A phenylalanine on one of the target's helices is the landmark of this site, with leucine and tyrosine side chains from the starting binder's CDR2 gathered around it. The target is a helix-turn-helix transcriptional regulator from Megasphaera, or possibly one domain of it, and the binder is a 116-residue nanobody (VHH).

Target sequence: MKKEQTLQELLEEKGVTQKSLCDILHLSESQVSLLVSGKRRMSFDTGMKIAKKLRVSPTTVFLSLNFAKRKVNP

Starting nanobody: EVQLVESGGGLVQPGRSLTLSCAASGFSIKNSINGWYRQAPGKQRELVAAILYEYPTYADSVKGRFTISRDNAKNSIYLQMNSLRPEDTALYYCAAADLDRNVAYWGQGTQVTVSS

The two are predicted to dock like this:
């Protein structure tokens, strides 16, 4: 739903490129792309580094990855 | 069997406080994102607060008034709501997203009504 912001959308909002994440994470562009798209699991330590760069709570970063399939209750 | 059961909702006057509780069973909240969402009539559900480990995050509209917390030993999540306003009136849902299993769970909701 519109409250769910992907990590890529959060990066764009904060003016942070995936390339700049490569530097702080010491990862390749392809590795960062997989993390941002949710195709590669993100460790809590990695999420903390991203959160620090974005100046947001680590919780916000992990919410943006859409890790959970939601079971909607009526 | 996984359950999230909210309690603590009710009718209160503006400026008063309420504490919402959410008891989880069938899974451990320790390694999950735990959150409170709310939905007012005719509006979309919105995030109120969430917490992962010791790191909370809040919607701007509730910062400084609401506090999320949890007790891993009781497997429970809490929302302390202070300085309540009529616009806080909504059905409040407890939610949990398990980081290890990519599964989210939702409670049935507890009604909070703030009115004179």
């Amino acid at each position: 739903m519109k409250k769910e912001q992907t990590l890529q959308e959060l990066l764009e909002e904060k003016g942070v490129t995936q390339k700049s994440l490569c530097d702080i994470l010491h990862l390749s562009e392809s590795q960062v792309s997989l993390l941002v798209s949710g195709k590669r699991r993100m460790s809590f330590d990695t999420g903390m580094k991203i959160a620090k760069k974005l100046r947001v709570s680590p919780t916000t970063v992990f919410l943006s990855l859409n890790f959970a399939k939601r079971k909607v209750n009526p | 069997e996984v359950q999230l059961v909210e309690s603590g909702g009710g009718l209160v006057q503006p400026g008063r406080s309420l504490t919402l509780s959410c008891a989880a069973s069938g899974f451990s909240i320790k390694n999950s994102i735990n959150g409170w969402y709310r939905q007012a009539p005719g509006k979309q559900r919105e995030l109120v607060a969430a917490i992962l480990y010791e790191y909370p995050t809040y919607a701007d509209s509730v910062k400084g008034r609401f506090t999320i917390s949890r007790d891993n030993a009781k497997n429970s999540i809490y929302l302390q709501m202070n300085s309540l306003r009529p616009e806080d009136t909504a059905l409040y849902y407890c939610a949990a997203a398990d980081l290890d299993r990519n599964v989210a769970y939702w409670g049935q909701g507890t009604q909070v009504t703030v009115s004179s």

All structures and changes in binding described here are computed, not measured. Numbering runs sequentially along each chain and follows no antibody scheme. Each mutant is made from, and compared with, the parent sequence, meaning the best nanobody up to that point.

## Mutant 1: V103I

V103I slightly enlarges a CDR3 residue that has no steady contact with the target. The mutant is predicted to be about as good a binder as the parent sequence, which stays in place. Isoleucine finds no lasting contact either, so the added carbon probably has little to act on.

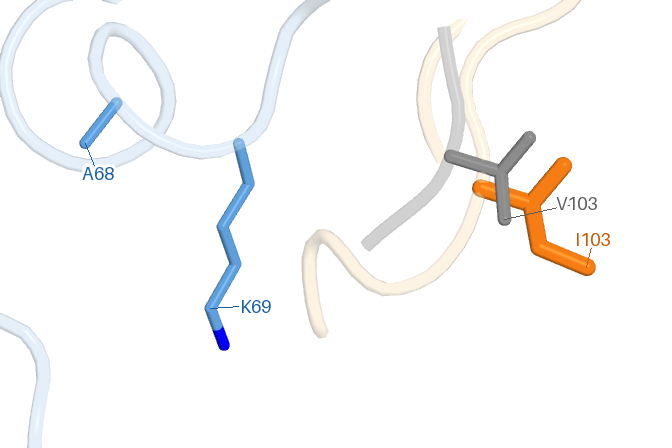
V103I is shown with the old side chain in gray, the new one in orange, and target A68 and K69 in blue. The close-ups each come from a single predicted structure, whose polar contacts are dashed; the description keeps to bonds found in a majority of the models.

## Mutant 2: S32L

S32L replaces a small polar CDR1 residue, which makes no sustained target contact, with a hydrophobic one. Predicted binding is up, and S32L enters the parent sequence. The leucine does not engage the target either, so the contacts leave the gain unexplained, although an effect on the loop's conformation is possible.

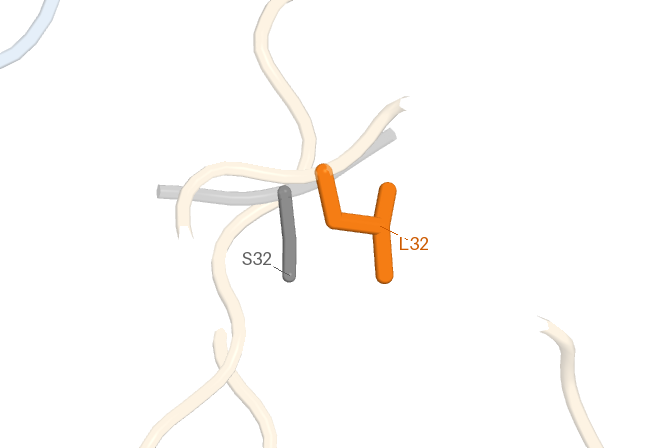
S32L is shown with no target residue near enough to draw.

## Mutant 3: A97K

A97K puts a long, positively charged side chain at a CDR3 position with no regular partner on the target. The modelled result is a probable wash, and A97 is retained. The lysine only grazes target L63, apparently too lightly to matter.

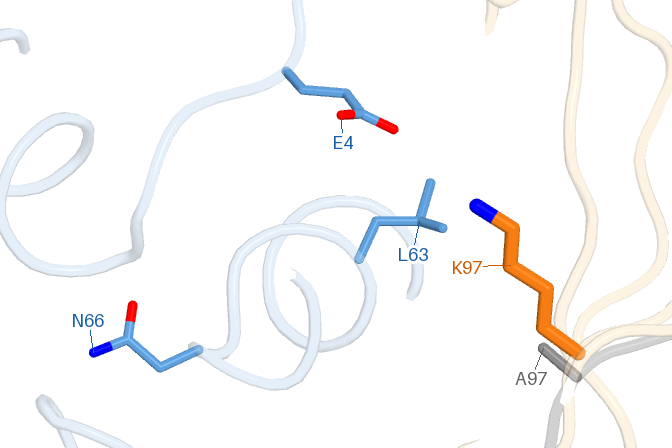
A97K is shown with target E4, L63 and N66.

## Mutant 4: D100N + N102R

Both mutations lie in CDR3, where D100 rests against target R41 and forms a salt bridge with it, while N102 brushes target N66, K69 and R70. The prediction for the pair is favorable, and both are carried forward.

N100 gives up the salt bridge but stays against R41 and hydrogen-bonds to the backbone of target M42, whereas R102 has no steady contact. Elsewhere, binder L99 comes to lie on target F44, and the backbone of binder P56 loses a hydrogen bond to target S57. The new polar and hydrophobic contacts may outweigh those surrendered, but neither mutation can be credited alone.

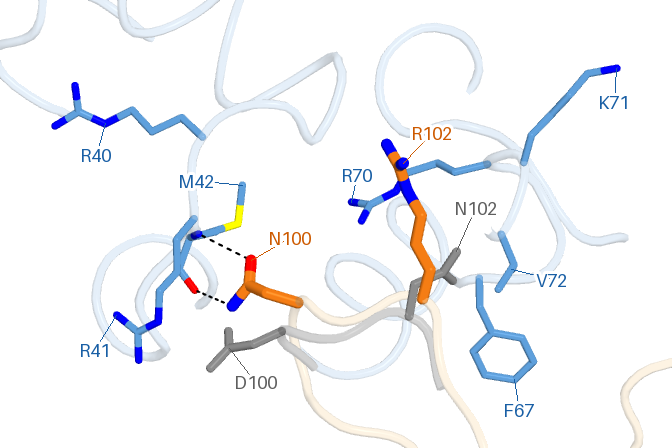
D100N + N102R is shown with target residues including R40, R41, M42 and R70.

## Mutant 5: R102G

R102G removes the newly introduced arginine, which has no stable hold on the target. The mutant is predicted to be a better binder than the parent sequence and replaces it.

The backbone of G102 now hydrogen-bonds to target N66, and the backbones of binder D98 and N100 gain hydrogen bonds to target N66 and K69, respectively. Glycine allows conformations that other residues disfavor, which plausibly lets CDR3 settle its main chain against this polar stretch of helix.

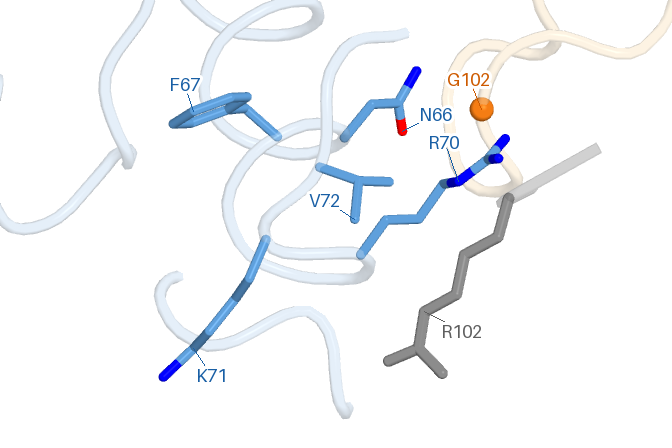
R102G is shown with target N66, F67, R70, K71 and V72.

## Mutant 6: A50L + T57S

In CDR2, A50L enlarges a residue lying against target L63, and T57S trims one that contacts target T59 and hydrogen-bonds to T60. Predicted binding is sharply down, and neither mutation is kept.

The mutant cannot be placed reliably on the target, so its contacts are unknown. Leucine may crowd a space suited to alanine, or the threonine methyl group may be missed, and the double mutant cannot separate these possibilities.

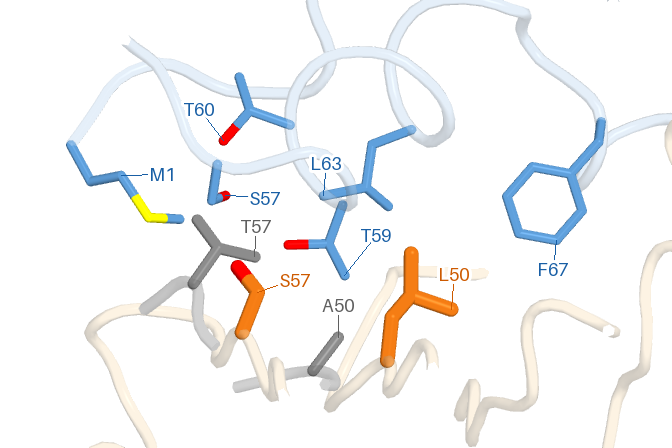
A50L + T57S is shown with target residues including T59, T60 and L63.

## Mutant 7: L52S

L52S shortens a CDR2 residue that nestles among target F44, T59 and F62 and hydrogen-bonds to T59 through its backbone. A large impairment is predicted, and L52 stays. No dependable binding arrangement emerges, probably because a small hydroxyl side chain cannot replace leucine against the aromatic rings.

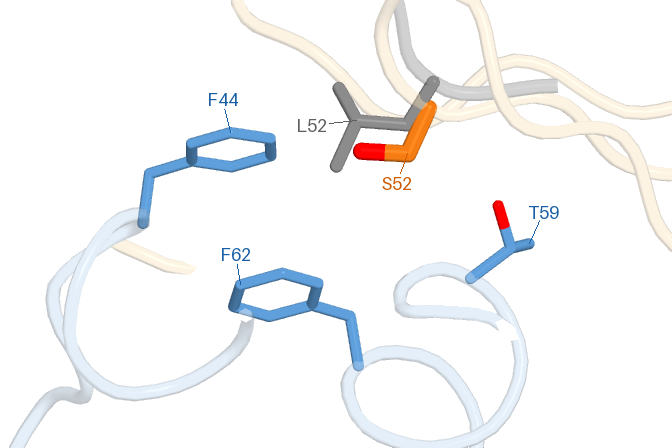
L52S is shown with target F44, T59 and F62.

## Mutant 8: Y55F

Y55F removes the hydroxyl from a CDR2 tyrosine that lies against target F44, M48 and P58, with a backbone hydrogen bond to T59. Essentially no effect is predicted, and the parent sequence keeps Y55. Phenylalanine preserves all these contacts, suggesting that the ring does the side chain's work.

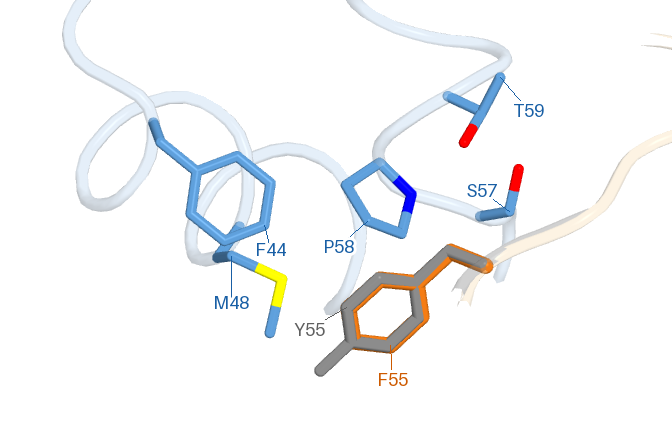
Y55F is shown with target F44, M48, S57, P58 and T59.

## Mutant 9: L52F

L52F places an aromatic ring where leucine meets target F44, T59 and F62. The mutant is predicted to be a far worse binder than the parent sequence and is set aside.

F52 keeps the same partners and the backbone hydrogen bond, but the nanobody shifts. Binder L47, Y58 and D60 lose interactions with target M1, while binder P56 regains its bond to target S57. The larger ring seems to fit only by displacing the binder. Taken with L52S, this suggests that size and shape matter here along with hydrophobicity.

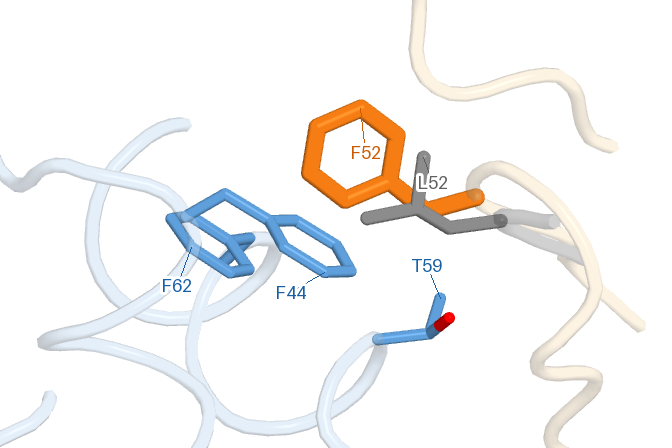
L52F is shown with target F44, T59 and F62.

## Mutant 10: N100K

N100K alters the CDR3 asparagine that sits against target R41 and M42, hydrogen-bonds to the M42 backbone, and uses its own backbone to bond to target K69. Computed binding falls steeply, so N100 remains.

The lysine holds no steady contact, and the nanobody moves, losing interactions with target M1 and E4 while picking up others with S57, L63 and R70. A long cation is probably ill suited beside target R41 and K69, and it does not reproduce the amide's bond to M42.

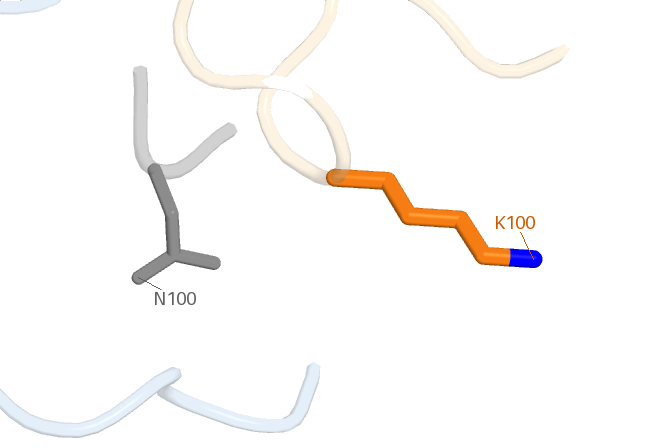
N100K is shown with the old binder superimposed on the new pose and no target residue near enough to draw.

## Mutant 11: Y55R

Y55R exchanges the ring lying on target F44, M48 and P58 for a flexible, charged side chain. The prediction is a severe impairment, and the mutation is dropped. No trustworthy model of the complex results. Since phenylalanine is tolerated here, the likely cause is the loss of an uncharged ring from a nonpolar patch.

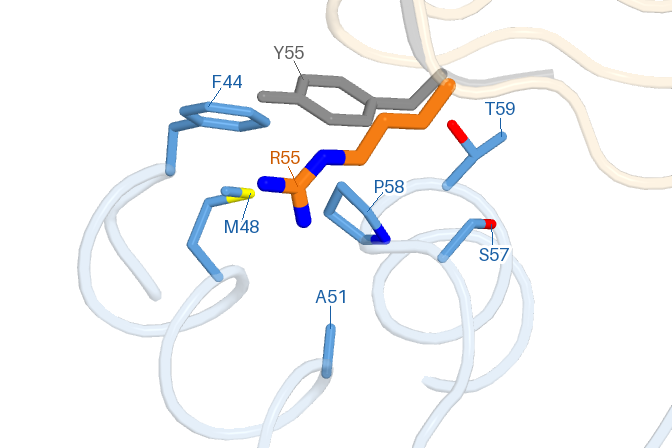
Y55R is overlaid on the parent's pose, with target residues including F44, M48 and P58.

## Mutant 12: N100Y

N100Y substitutes a bulky aromatic residue for the asparagine that engages target R41, M42 and K69. The predicted effect is unfavorable, and the parent sequence is unchanged.

Tyrosine still leans on R41 but lacks the asparagine's hydrogen bonds. Binder L47, A50 and L99 also lose contact with target E4, L63 and F44, respectively, although binder I33 and P56 gain contacts. As with lysine, a larger residue seems unable to stand in for the compact amide, so charge is unlikely to be the whole explanation.

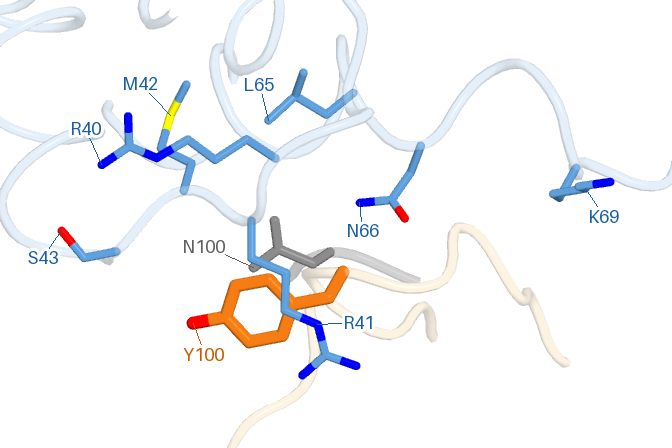
N100Y is shown with target residues including R41, M42, N66 and K69.

## Mutant 13: L52F + Y58R

L52F again changes the leucine among target F44, T59 and F62, now joined by Y58R at a CDR2 residue whose backbone hydrogen-bonds to that of target M1. The mutant is expected to bind far worse than the parent sequence, and neither mutation is adopted.

F52 retains its local contacts, but the nanobody is displaced, R58 has no lasting partner, and binder L47 and A50 lose their packing against the target. L52F alone produces a large loss, so this result says little about Y58R.

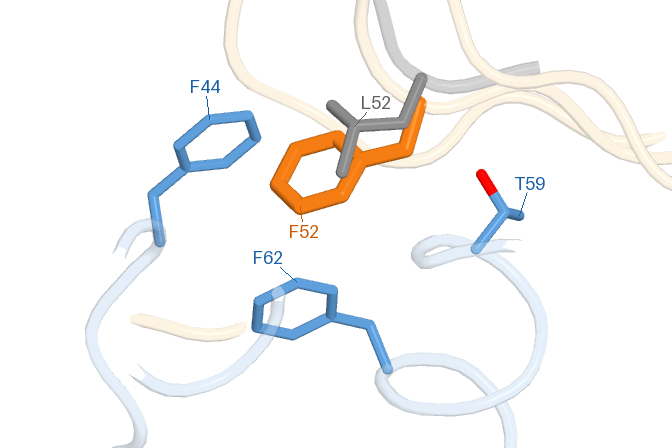
The L52F mutation of this pair is shown with target F44, T59 and F62.

## Mutant 14: Y53R

Y53R replaces a CDR2 tyrosine that rests on target F44. Modelled binding is down by a wide margin, and Y53 is retained.

Arginine still reaches F44, but binder D60 no longer packs against target M1, and binder G102 loses its hydrogen bond to target N66. An aromatic ring may seat the binder on F44 better than a charged group does, though the local contacts do not explain the size of the loss.

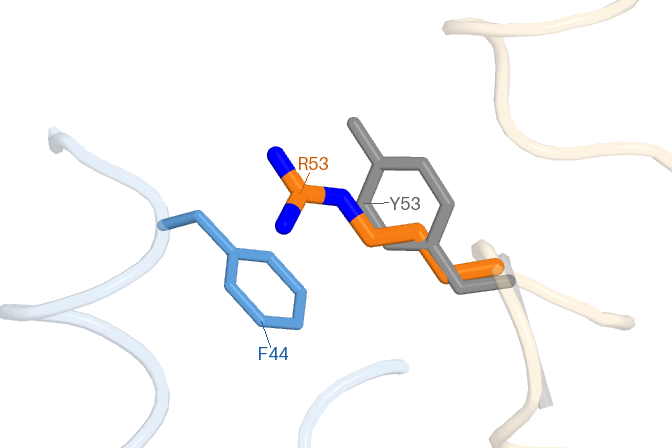
Y53R is shown with target F44.

## Mutant 15: R101Y

R101Y changes a CDR3 arginine that only skims target N66 and K69. The computed outcome is a probable wash, and R101 stays. Tyrosine makes similarly glancing contacts with these residues and with target R41, which suggests that this side chain is peripheral.

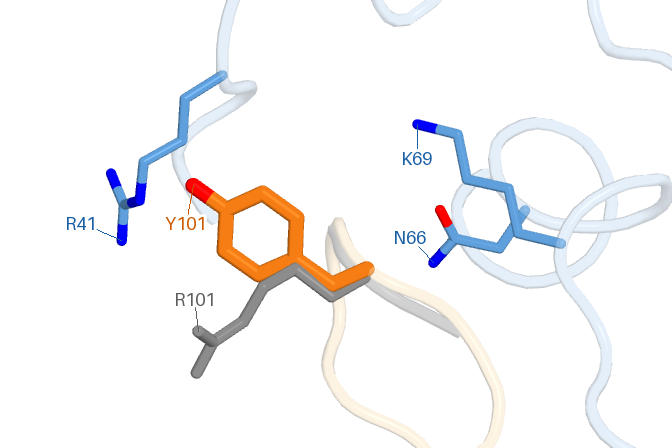
R101Y is shown with target R41, N66 and K69.

## Mutant 16: Y58V

Y58V shrinks the CDR2 residue that pairs with target M1, backbone to backbone. No appreciable effect is predicted, and the parent sequence stands. Valine keeps the bond, as is reasonable for a main-chain interaction. Elsewhere, binder L47 gains contact with target L63, while binder T57 loses its hydrogen bond to target T60.

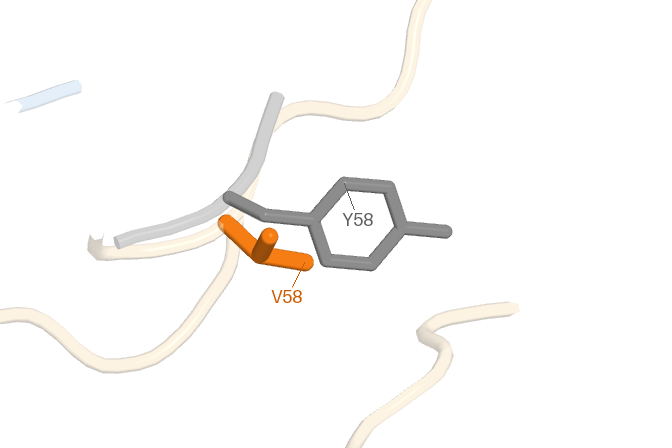
Y58V is shown with no target residue within drawing distance.

## The resulting design

The best design overall is mutant 5, which differs from the start by S32L + D100N + N102G, the glycine arriving by way of arginine. It is predicted to bind far better than the starting nanobody, and its interface is modelled with confidence.

Final sequence: EVQLVESGGGLVQPGRSLTLSCAASGFSIKNLINGWYRQAPGKQRELVAAILYEYPTYADSVKGRFTISRDNAKNSIYLQMNSLRPEDTALYYCAAADLNRGVAYWGQGTQVTVSS

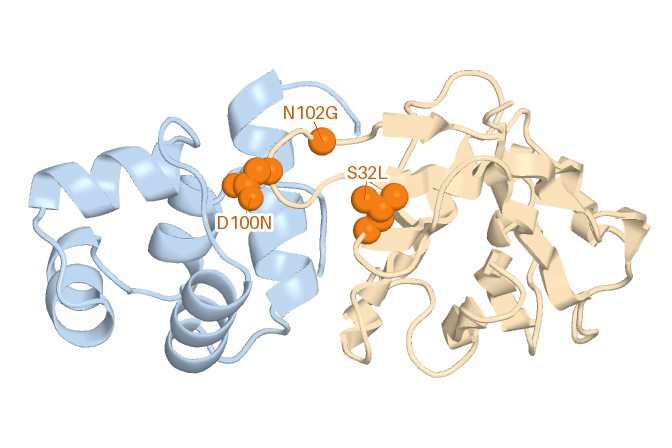
The whole final complex is shown with the target in pale blue, the binder in pale orange, and side chains that differ from the start as orange spheres.

The predictions favor a binder whose CDR2 closely covers the largely nonpolar surface formed by target F44, M48, P58, T59 and F62. That means leucine at binder position 52, tyrosine at 53, and tyrosine or phenylalanine at 55, with binder I33 and L99 adding hydrophobic contact. Binder A50 and T57 are best retained, although they were tested only together. Framework residues L47 and D60, with the backbone at 58, hold the target's N-terminus.

In CDR3, the predictions favor a compact amide at 100, able to bond to the backbone of target M42, and glycine at 102, where the main chain approaches target N66. Leucine is preferred to serine at CDR1 position 32 without an evident contact, while positions 58, 97, 101 and 103 tolerate the single mutations tried. The changes to avoid are serine or phenylalanine at 52, arginine in place of the rings at 53 and 55, and a long cationic or bulky aromatic side chain at 100.